# Antibody substitutions at the surface of a Rieske iron-sulfur subunit

## The starting interface

The starting design was an antibody Fv of 229 residues, modelled against the Rieske iron-sulfur subunit of a Micrococcales cytochrome bc1 complex. All structures and reported effects on binding came from computation, not experiment. Residues are numbered sequentially along each chain.

Target sequence: MATQPSRRTLLQVAGTVGAAAATTGALAGCGGSSAAPAQTTSAAGSALKAADIPVGGGKVVGQVVVTQPTAGTFKAFSAVCTHEGCLVSKIESAKITCTCHGSVFDAATGAVVSGPAKGPLAAKTVTVSGDSLTLS

Starting design: VH: EVHLVESGGALVKPGGSLKLSCAASGFTFSDYLMSWVRQTPDKRLEWVATILPDGSDKYYPDSVKGQFTISRDNAKNTLYLQMSSLKSEDTAMYYCSIQLSFRKAYWGQGTSVTVSS VL: DVLMTQTPLSLPVSLGDQASISCKSSQSLLNGNGNSMLEWYLQKPGQSPKLLVYKASKRFSGVPDRFSGSGSGTDFTLKISRVEAEDLGTYYCFQHLSPPPAFGGGTKLEIK

Backbone model:
């Protein structure tokens, strides 16, 4: 039996994506429950901005978690929890939490802080270029 | 041996409130996150709440957000689900559950909640 | 949210038949390590659900080898090669890659 999962929505992106499926861009004024267009953003096409990553926090992008443990310092790790393979879901207070079984990792190093995971999150590369971050 | 026993299920009227309990033994309760899952009369299963080991964070689907509150008392090895503003669609068997790993998953026997006039 | 669609909803069989149950997810359940985060459960009458298969194809301890899971990504199948009376009940698929976790609607395996 699965115990658990996790959070309500990984991103809790209320309203921004409620609608779904149409051709991209359009959802802009379209169909969504409010409104805003889809943004394919823009940032010259960059998908990830440094400003999107809170200091002391982070963001899961696909299966990579990007953190900013101190201002101006960015780190990236696999978001695949080393316990049983769920995606990590919450990054706060310089910790990355997987809510399947409660494993917690250090947001600066990826090392295990607590819970059933036994190894660190695999390191990934993040490169800062102007306002943008590039993951590899 | 892991043992989970739910209690507190009852017949309640719409708009009422109820608090479910789950007594846990056989593992270090404070080390693990815990969940509630419900099964409606049509046999559909629905996850309804999760709480981290220290109680610091709680997670709910939109269908019960603002209506249910999960909590835990690690000194008593007990998990709780406070339900308010109950509606007929909340009628279900409520299970507490833990998964120590995918190979060590446990559910209790469930406690029945019926919301009916 | 990931929608899980199980078919059929009811599967009448004779004992000894092969049974096949389908589960489709609205999004890929494949993680970056190559595992599909899909489980299969059986709930026998009067019991809580019990795990049969995890990571789409791995049998849980004590599950007979007549149960086999297959599939990856979005399309998954549970097969029972020779149905026995103890296999009757309701089968659920369950995804736990992307929150919120979600169950399929269930497939009742019952005697024809």
């Amino acid at each position: 039996m699965a115990t658990q999962p996790s959070r309500r929505t990984l991103l809790q992106v209320a309203g921004t994506v409620g609608a779904a499926a149409a051709t991209t861009g359009a959802l802009a004024g379209c169909g969504g429950s409010s409104a805003a267009p889809a943004q394919t953003t823009s940032a010259a096409g960059s998908a990830l901005k440094a400003a999107d990553i809170p200091v002391g926090g982070g963001k899961v992008v696909g299966q990579v978690v990007v953190t900013q443990p101190t201002a101006g310092t960015f780190k990236a790790f696999s978001a695949v929890c080393t316990h049983e393979g769920c995606l990590v879901s919450k990054i706060e207070s310089a910790k990355i939490t997987c809510t399947c079984h409660g494993s917690v990792f250090d947001a600066a190093t990826g090392a295990v802080v607590s819970g059933p995971a036994k190894g660190p999150l695999a390191a990934k590369t993040v490169t800062v270029s102007g306002d943008s971050l590039t993951l590899s | 041996e892991v043992h989970l026993v739910e209690s507190g299920g009852a017949l309640v009227k719409p708009g009422g409130s109820l608090k479910l309990s789950c007594a846990a033994s056989g593992f270090t309760f404070s080390d693990y996150l815990m969940s509630w899952v419900r099964q409606t009369p049509d046999k559909r299963l629905e996850w309804v709440a999760t709480i981290l080991p220290d109680g610091s964070d709680k997670y709910y689907p939109d269908s019960v957000k603002g209506q249910f509150t999960i909590s835990r008392d690690n000194a008593k090895n007990t998990l709780y689900l406070q339900m308010s503003s109950l509606k007929s669609e909340d009628t279900a068997m409520y299970y507490c559950s833990i998964q120590l790993s995918f190979r060590k998953a446990y559910w209790g026997q469930g406690t029945s909640v019926t919301v009916s006039s | 949210d990931v929608l899980m669609t199980q078919t059929p909803l009811s599967l009448p069989v004779s004992l000894g038949d092969q049974a096949s149950i389908s589960c489709k997810s609205s999004q890929s359940l494949l993680n970056g390590n190559g595992n599909s985060m899909l489980e299969w459960y059986l709930q026998k009458p009067g019991q809580s659900p019990k795990l049969l298969v995890y990571k789409a194809s791995k049998r849980f301890s004590g599950v007979p080898d007549r149960f086999s899971g297959s599939g990856s990504g979005t399309d998954f199948t549970l097969k029972i090669s020779r149905v026995e009376a103890e296999d009757l009940g309701t089968y659920y698929c369950f995804q736990h890659l992307s929150p919120p976790p979600a169950f399929g609607g269930g497939t009742k395996l019952e005697i024809k």

The Fv sat mainly over two target loops, one around Glu84 to Leu87 and the other around Thr99 to His101. Heavy-chain Phe102 bridged them, resting on target Glu84, Cys86 and His101, while heavy-chain Leu33 lay against target Thr99 and His101. Heavy-chain Asp57 formed a salt bridge with target Lys90. The light chain covered target Gln63, Val80, Gly85 and Leu87, and both chains touched target Arg7.

Each round was compared with the parent, the best design up to that point.

## CDR-H3 and the surrounding loops

Round 1 put asparagine in place of heavy-chain Ser97 and glycine in place of heavy-chain Ser101, and computed binding was essentially unchanged. Position 97 had no stable target contact in either form, and position 101 only grazed target His83, Glu84 and His101. As the pose shifted, heavy-chain Leu33 gained target Gly102 and heavy-chain Gln99 lost target His101. Neither serine appeared essential, and the starting design remained the parent.

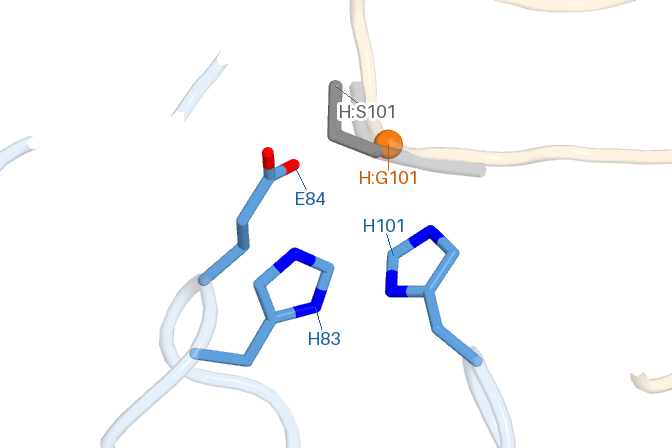
Glycine in place of heavy-chain Ser101 near target His83, Glu84 and His101, with the old binder overlaid on the new pose (old side chain gray, new orange, target blue). Each close-up shows one of several predicted models, with close polar atoms joined by dashes; the text follows the consensus of the predictions, so the two can differ.

Round 2 introduced tyrosine in place of heavy-chain Phe102 and arginine in place of light-chain Gly32. The modelled interface deteriorated. The phenylalanine had spanned both target loops, and the glycine backbone had hydrogen-bonded to target Gln63. An added hydroxyl or a long charged side chain may have fitted poorly, but no reliable pose emerged to distinguish these possibilities.

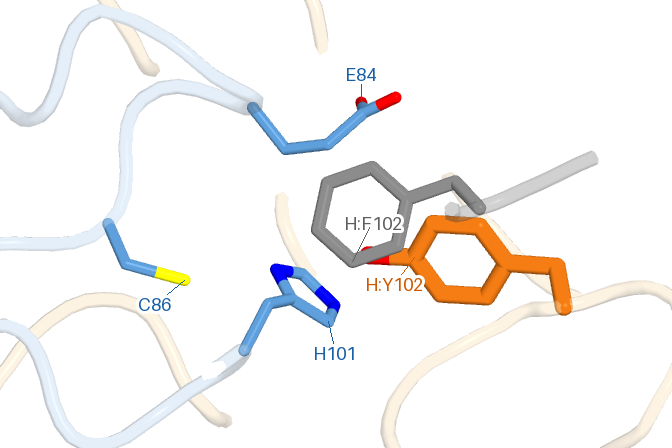
Tyrosine in place of heavy-chain Phe102, with target Glu84, Cys86 and His101.

With glycine in place of heavy-chain Gln99 and lysine in place of light-chain Asn33, round 3 gave a weaker modelled interaction. The glutamine had rested on target His101, whereas the asparagine had only brushed target Val80. Glycine removes a side chain and adds flexibility, which could have unsettled CDR-H3, although the variant's placement was too uncertain to tell.

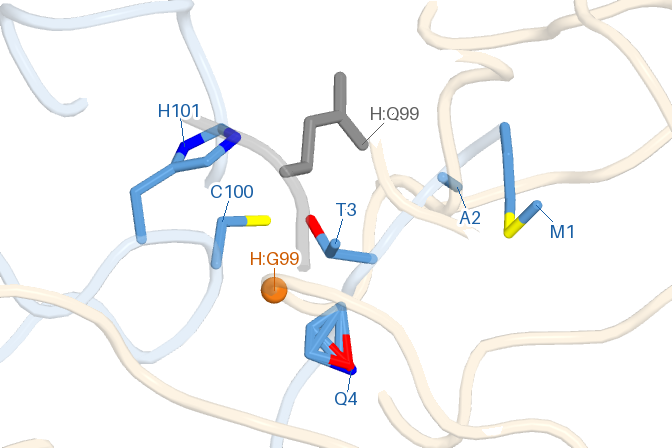
Glycine in place of heavy-chain Gln99, overlaid on the parent's pose near target Cys100 and His101.

Round 4 paired aspartate in place of heavy-chain Phe102 with arginine in place of light-chain Asn33, and computed binding held about level. The aspartate hydrogen-bonded to target His101 but lost target Cys86 and lay against the like-charged target Glu84. The arginine hydrogen-bonded to the backbone of target Cys81 and lay along Glu84 and Gly85. In the shifted pose, light-chain Asn31 and Gly32 also added contacts with target Gly85. These gains may have offset the lost ring and the charge repulsion. The parent was retained.

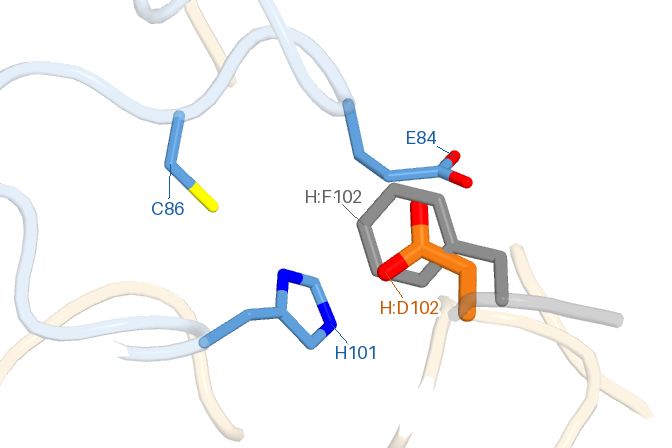
Aspartate in place of heavy-chain Phe102, with target Glu84, Cys86 and His101.

In round 5, arginine in place of heavy-chain Asp57 and lysine in place of heavy-chain Phe102 lowered computed binding. The aspartate had paired with target Lys90, though it also lay near the acidic target Glu92. Reversing its charge would forfeit that salt bridge, and the lysine removed an aromatic surface. The variant had no dependable pose, so the cause remained open.

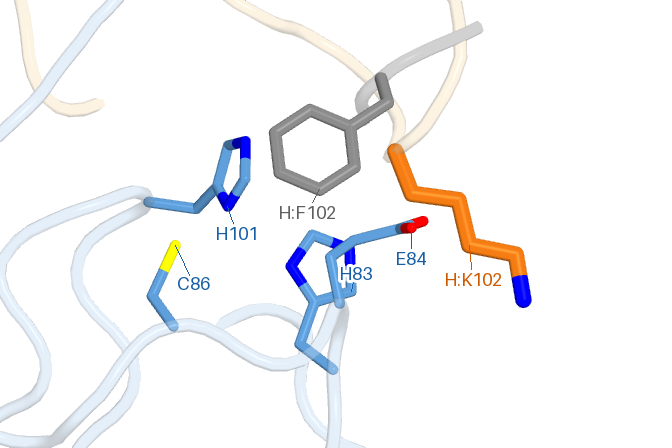
Lysine in place of heavy-chain Phe102, overlaid on the parent's pose beside target His83, Glu84, Cys86 and His101.

Round 6 tested glutamate in place of heavy-chain Phe102 and valine in place of light-chain Pro101. The modelled interaction got weaker, and the binder could not be placed with confidence. Glutamate might have been repelled by target Glu84, yet aspartate had been tolerated in round 4, so charge alone was an incomplete explanation. The proline had no steady target contact but may have shaped CDR-L3.

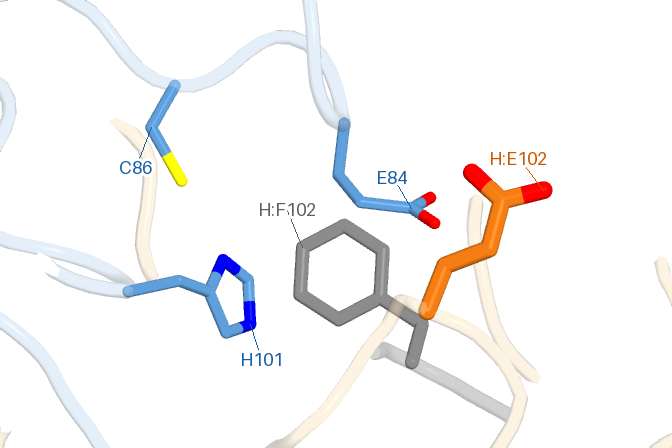
Glutamate in place of heavy-chain Phe102, overlaid on the parent's pose beside target Glu84, Cys86 and His101.

Leucine in place of heavy-chain Gln99 and glycine in place of heavy-chain Ser101 made up round 7, in which the modelled interface deteriorated. No trustworthy pose was obtained. Because the same glycine had been tolerated in round 1, the leucine was the likelier cause. Together with round 3, this suggested that a polar side chain suited the position beside target His101.

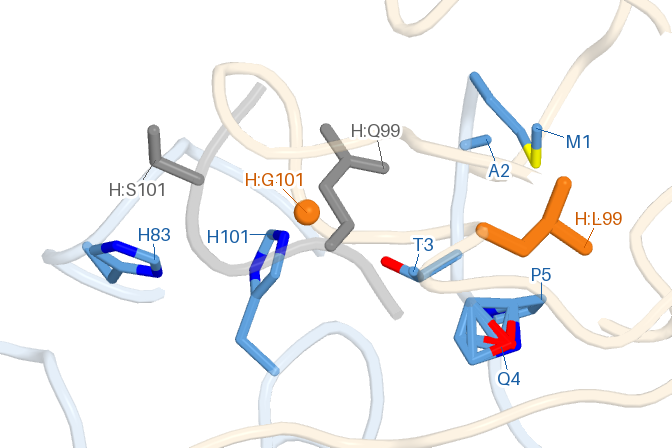
Leucine in place of heavy-chain Gln99 and glycine in place of heavy-chain Ser101, overlaid on the parent's pose near target His83 and His101.

## CDR-H1

Round 8 placed tyrosine at heavy-chain Leu33 and histidine at heavy-chain Ser35, and computed binding went down. The leucine had fitted against target Thr99 and His101, while the serine made no lasting contact. Two larger rings may have crowded this region, but the pose was too uncertain to confirm that.

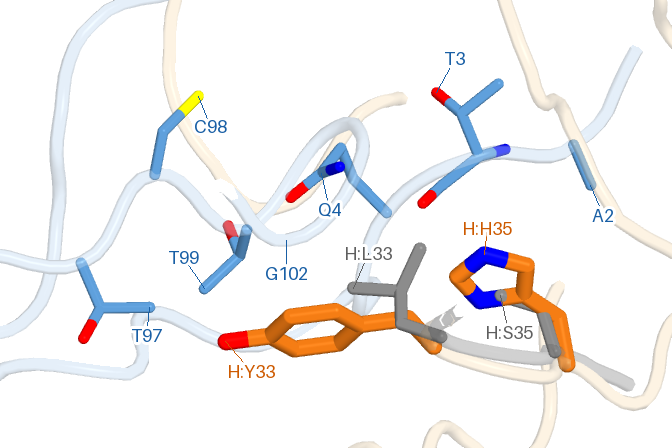
Tyrosine in place of heavy-chain Leu33 and histidine in place of heavy-chain Ser35, with target Thr97, Cys98, Thr99 and Gly102.

## The light-chain loops and adjoining CDR-H3

Round 9 combined methionine in place of heavy-chain Ser101 with isoleucine in place of light-chain Leu97. The modelled interaction became much weaker, with no reliable pose. Methionine added bulk where serine had only skimmed target His83, Glu84 and His101. Isoleucine branches closer to the backbone than leucine and may have disturbed the fit against target Leu87. Either substitution could have been responsible.

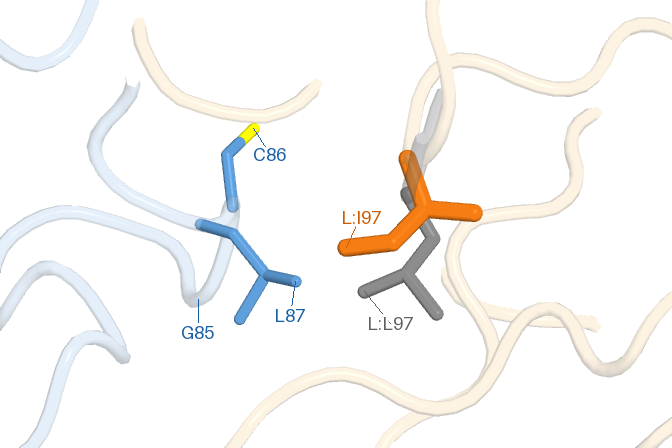
Isoleucine in place of light-chain Leu97, overlaid on the parent's pose beside target Gly85, Cys86 and Leu87.

In round 10, threonine in place of light-chain Gly32 and phenylalanine in place of light-chain Leu97 raised computed binding sharply. The binder adopted a different pose. The threonine kept the backbone hydrogen bond to target Gln63 and added packing against it. The phenylalanine covered target Cys86 as well as Leu87 and formed a backbone-to-backbone hydrogen bond with Leu87. A broad nonpolar ring plausibly suited this hydrophobic patch, though the two contributions were not separated. This variant became the parent.

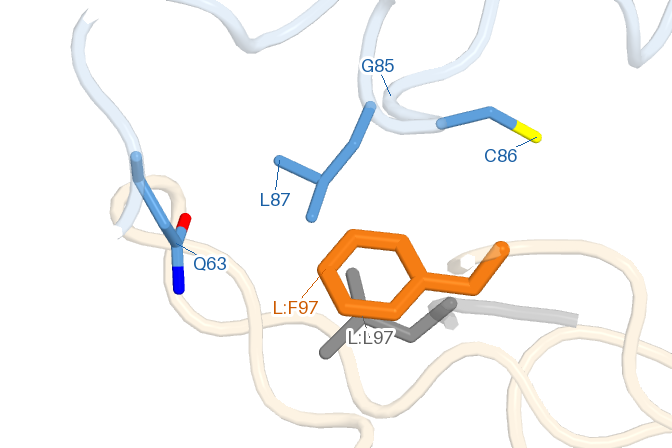
Phenylalanine in place of light-chain Leu97, with target Gln63, Gly85, Cys86 and Leu87.

Round 11 brought glycine in place of heavy-chain Ser101 and leucine in place of light-chain Met37, and the modelled interface improved. With a shift in pose, the leucine reached target Cys86 as well as Gly85, which the methionine had already touched. The glycine retained only a glancing contact with target His101. The wider nonpolar contact offered a plausible explanation, but the glycine may also have helped in this new setting. Both substitutions were carried forward.

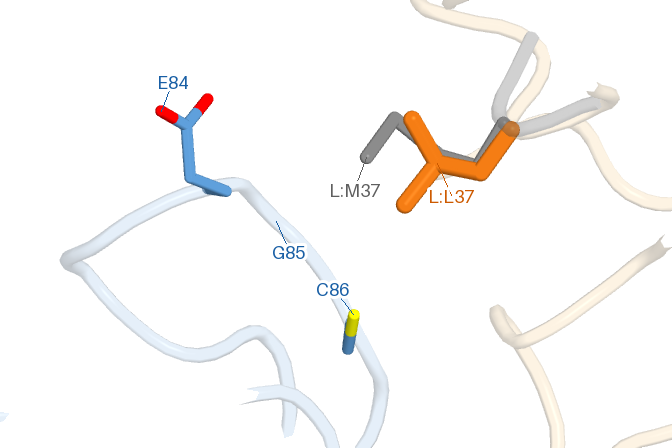
Leucine in place of light-chain Met37 beside target Glu84, Gly85 and Cys86, with the old binder overlaid on the new pose.

Round 12 used tyrosine in place of heavy-chain Phe102 and isoleucine in place of light-chain Pro99. Computed binding fell steeply. The phenylalanine had contacted target Glu84, Cys86, Cys100 and His101, but in the shifted pose the tyrosine kept only Glu84. The isoleucine touched target Ser89, as the proline had. Tyrosine had also accompanied the decline in round 2, suggesting that its hydroxyl was poorly accommodated, although it was never tested alone.

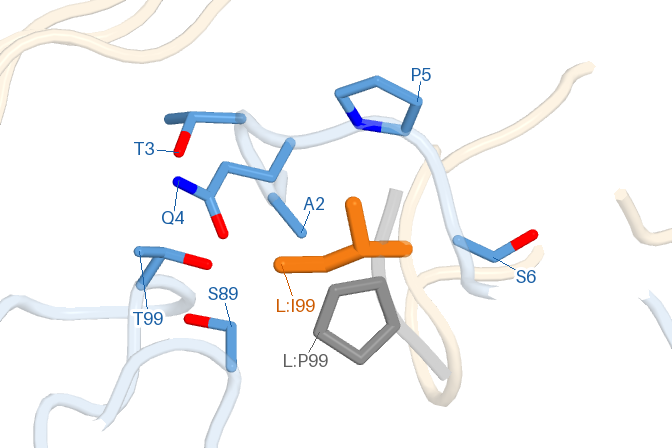
Isoleucine in place of light-chain Pro99, with target Ser89, Thr99 and Ala2 to Ser6.

With arginine in place of light-chain His96 and histidine in place of light-chain Pro100, the modelled interaction weakened in round 13. The pose shifted, and the arginine kept the histidine's packing on target Cys100 while adding a hydrogen bond to its backbone. Position 100 of the light chain had no steady contact before or after. The contacts therefore did not explain the decline, and the parent was kept.

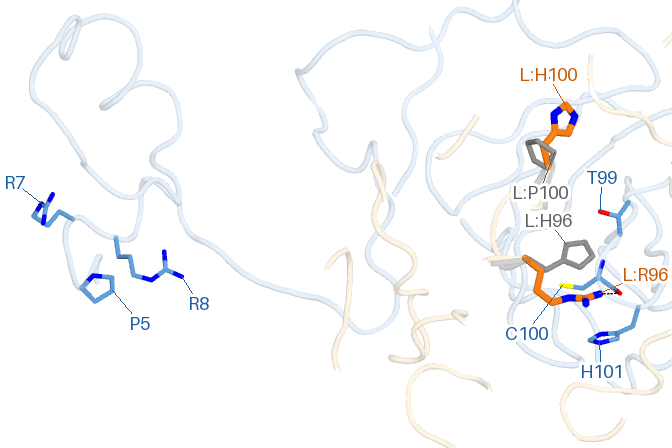
Arginine in place of light-chain His96 and histidine in place of light-chain Pro100, with target Arg7, Arg8, Thr99, Cys100 and His101.

## CDR-H2 and CDR-L3

Round 14 introduced glutamine in place of heavy-chain Pro53 and aspartate in place of light-chain Pro99, and the modelled interaction got stronger. The heavy-chain proline had made no stable contact, whereas the glutamine hydrogen-bonded to the backbone of target His101 and rested on Gly102. The aspartate kept the contact with target Ser89 and accepted hydrogen bonds from Ser89 and Thr99, which a proline side chain cannot do. As the pose adjusted, light-chain His96 gained packing and a hydrogen bond with target Thr99, while heavy-chain Asp57 lost its salt bridge to target Lys90. The new polar contacts probably outweighed that loss, and both substitutions were kept.

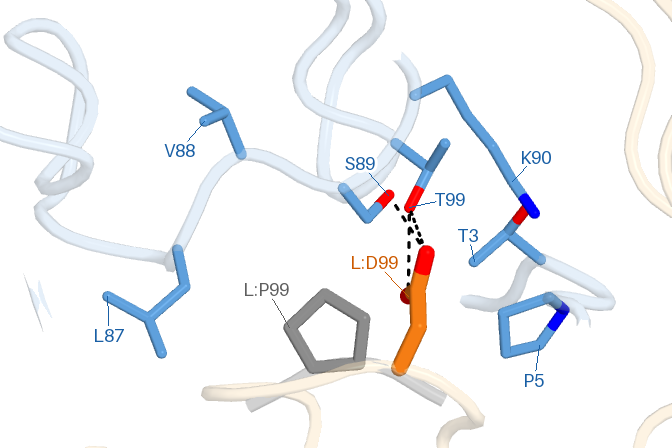
Aspartate in place of light-chain Pro99, with target Leu87, Val88, Ser89, Lys90 and Thr99.

## The resulting interface

The round 14 variant was the best overall, with a confidently modelled interface and computed binding far above that of the starting design. It carried heavy-chain Gln53 and Gly101 and light-chain Thr32, Leu37, Phe97 and Asp99.

Final design: VH: EVHLVESGGALVKPGGSLKLSCAASGFTFSDYLMSWVRQTPDKRLEWVATILQDGSDKYYPDSVKGQFTISRDNAKNTLYLQMSSLKSEDTAMYYCSIQLGFRKAYWGQGTSVTVSS VL: DVLMTQTPLSLPVSLGDQASISCKSSQSLLNTNGNSLLEWYLQKPGQSPKLLVYKASKRFSGVPDRFSGSGSGTDFTLKISRVEAEDLGTYYCFQHFSDPPAFGGGTKLEIK

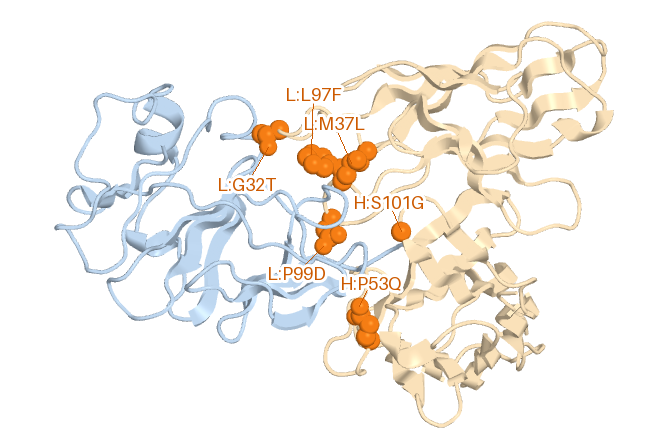
The final complex, with the target pale blue, the binder pale orange and side chains that differ from the start as orange spheres.

The predictions favored nonpolar cover over target Gly85 to Leu87, supplied by light-chain Leu37 and Phe97, and a small residue at light-chain position 32 that packed against target Gln63 while retaining its backbone hydrogen bond. Around target Ser89, Thr99 and His101, they favored hydrogen-bonding side chains, namely light-chain His96 and Asp99 and heavy-chain Gln53. Heavy-chain Leu33, Leu52 and Tyr59 provided packing along target Thr97, Thr99 and His101. Target Glu84 was met by a salt bridge from light-chain Lys55 and by heavy-chain Phe102, whose other contacts were absent from the final model.

The predictions argued against tyrosine, lysine or glutamate at heavy-chain position 102, replacement of heavy-chain Gln99, and added bulk at heavy-chain positions 33, 35 and 101. Because every substitution was tested in a pair, these cautions remain provisional. Overall, the models favored close nonpolar packing on the target's Cys86 loop, flanked by well-placed hydrogen bonds.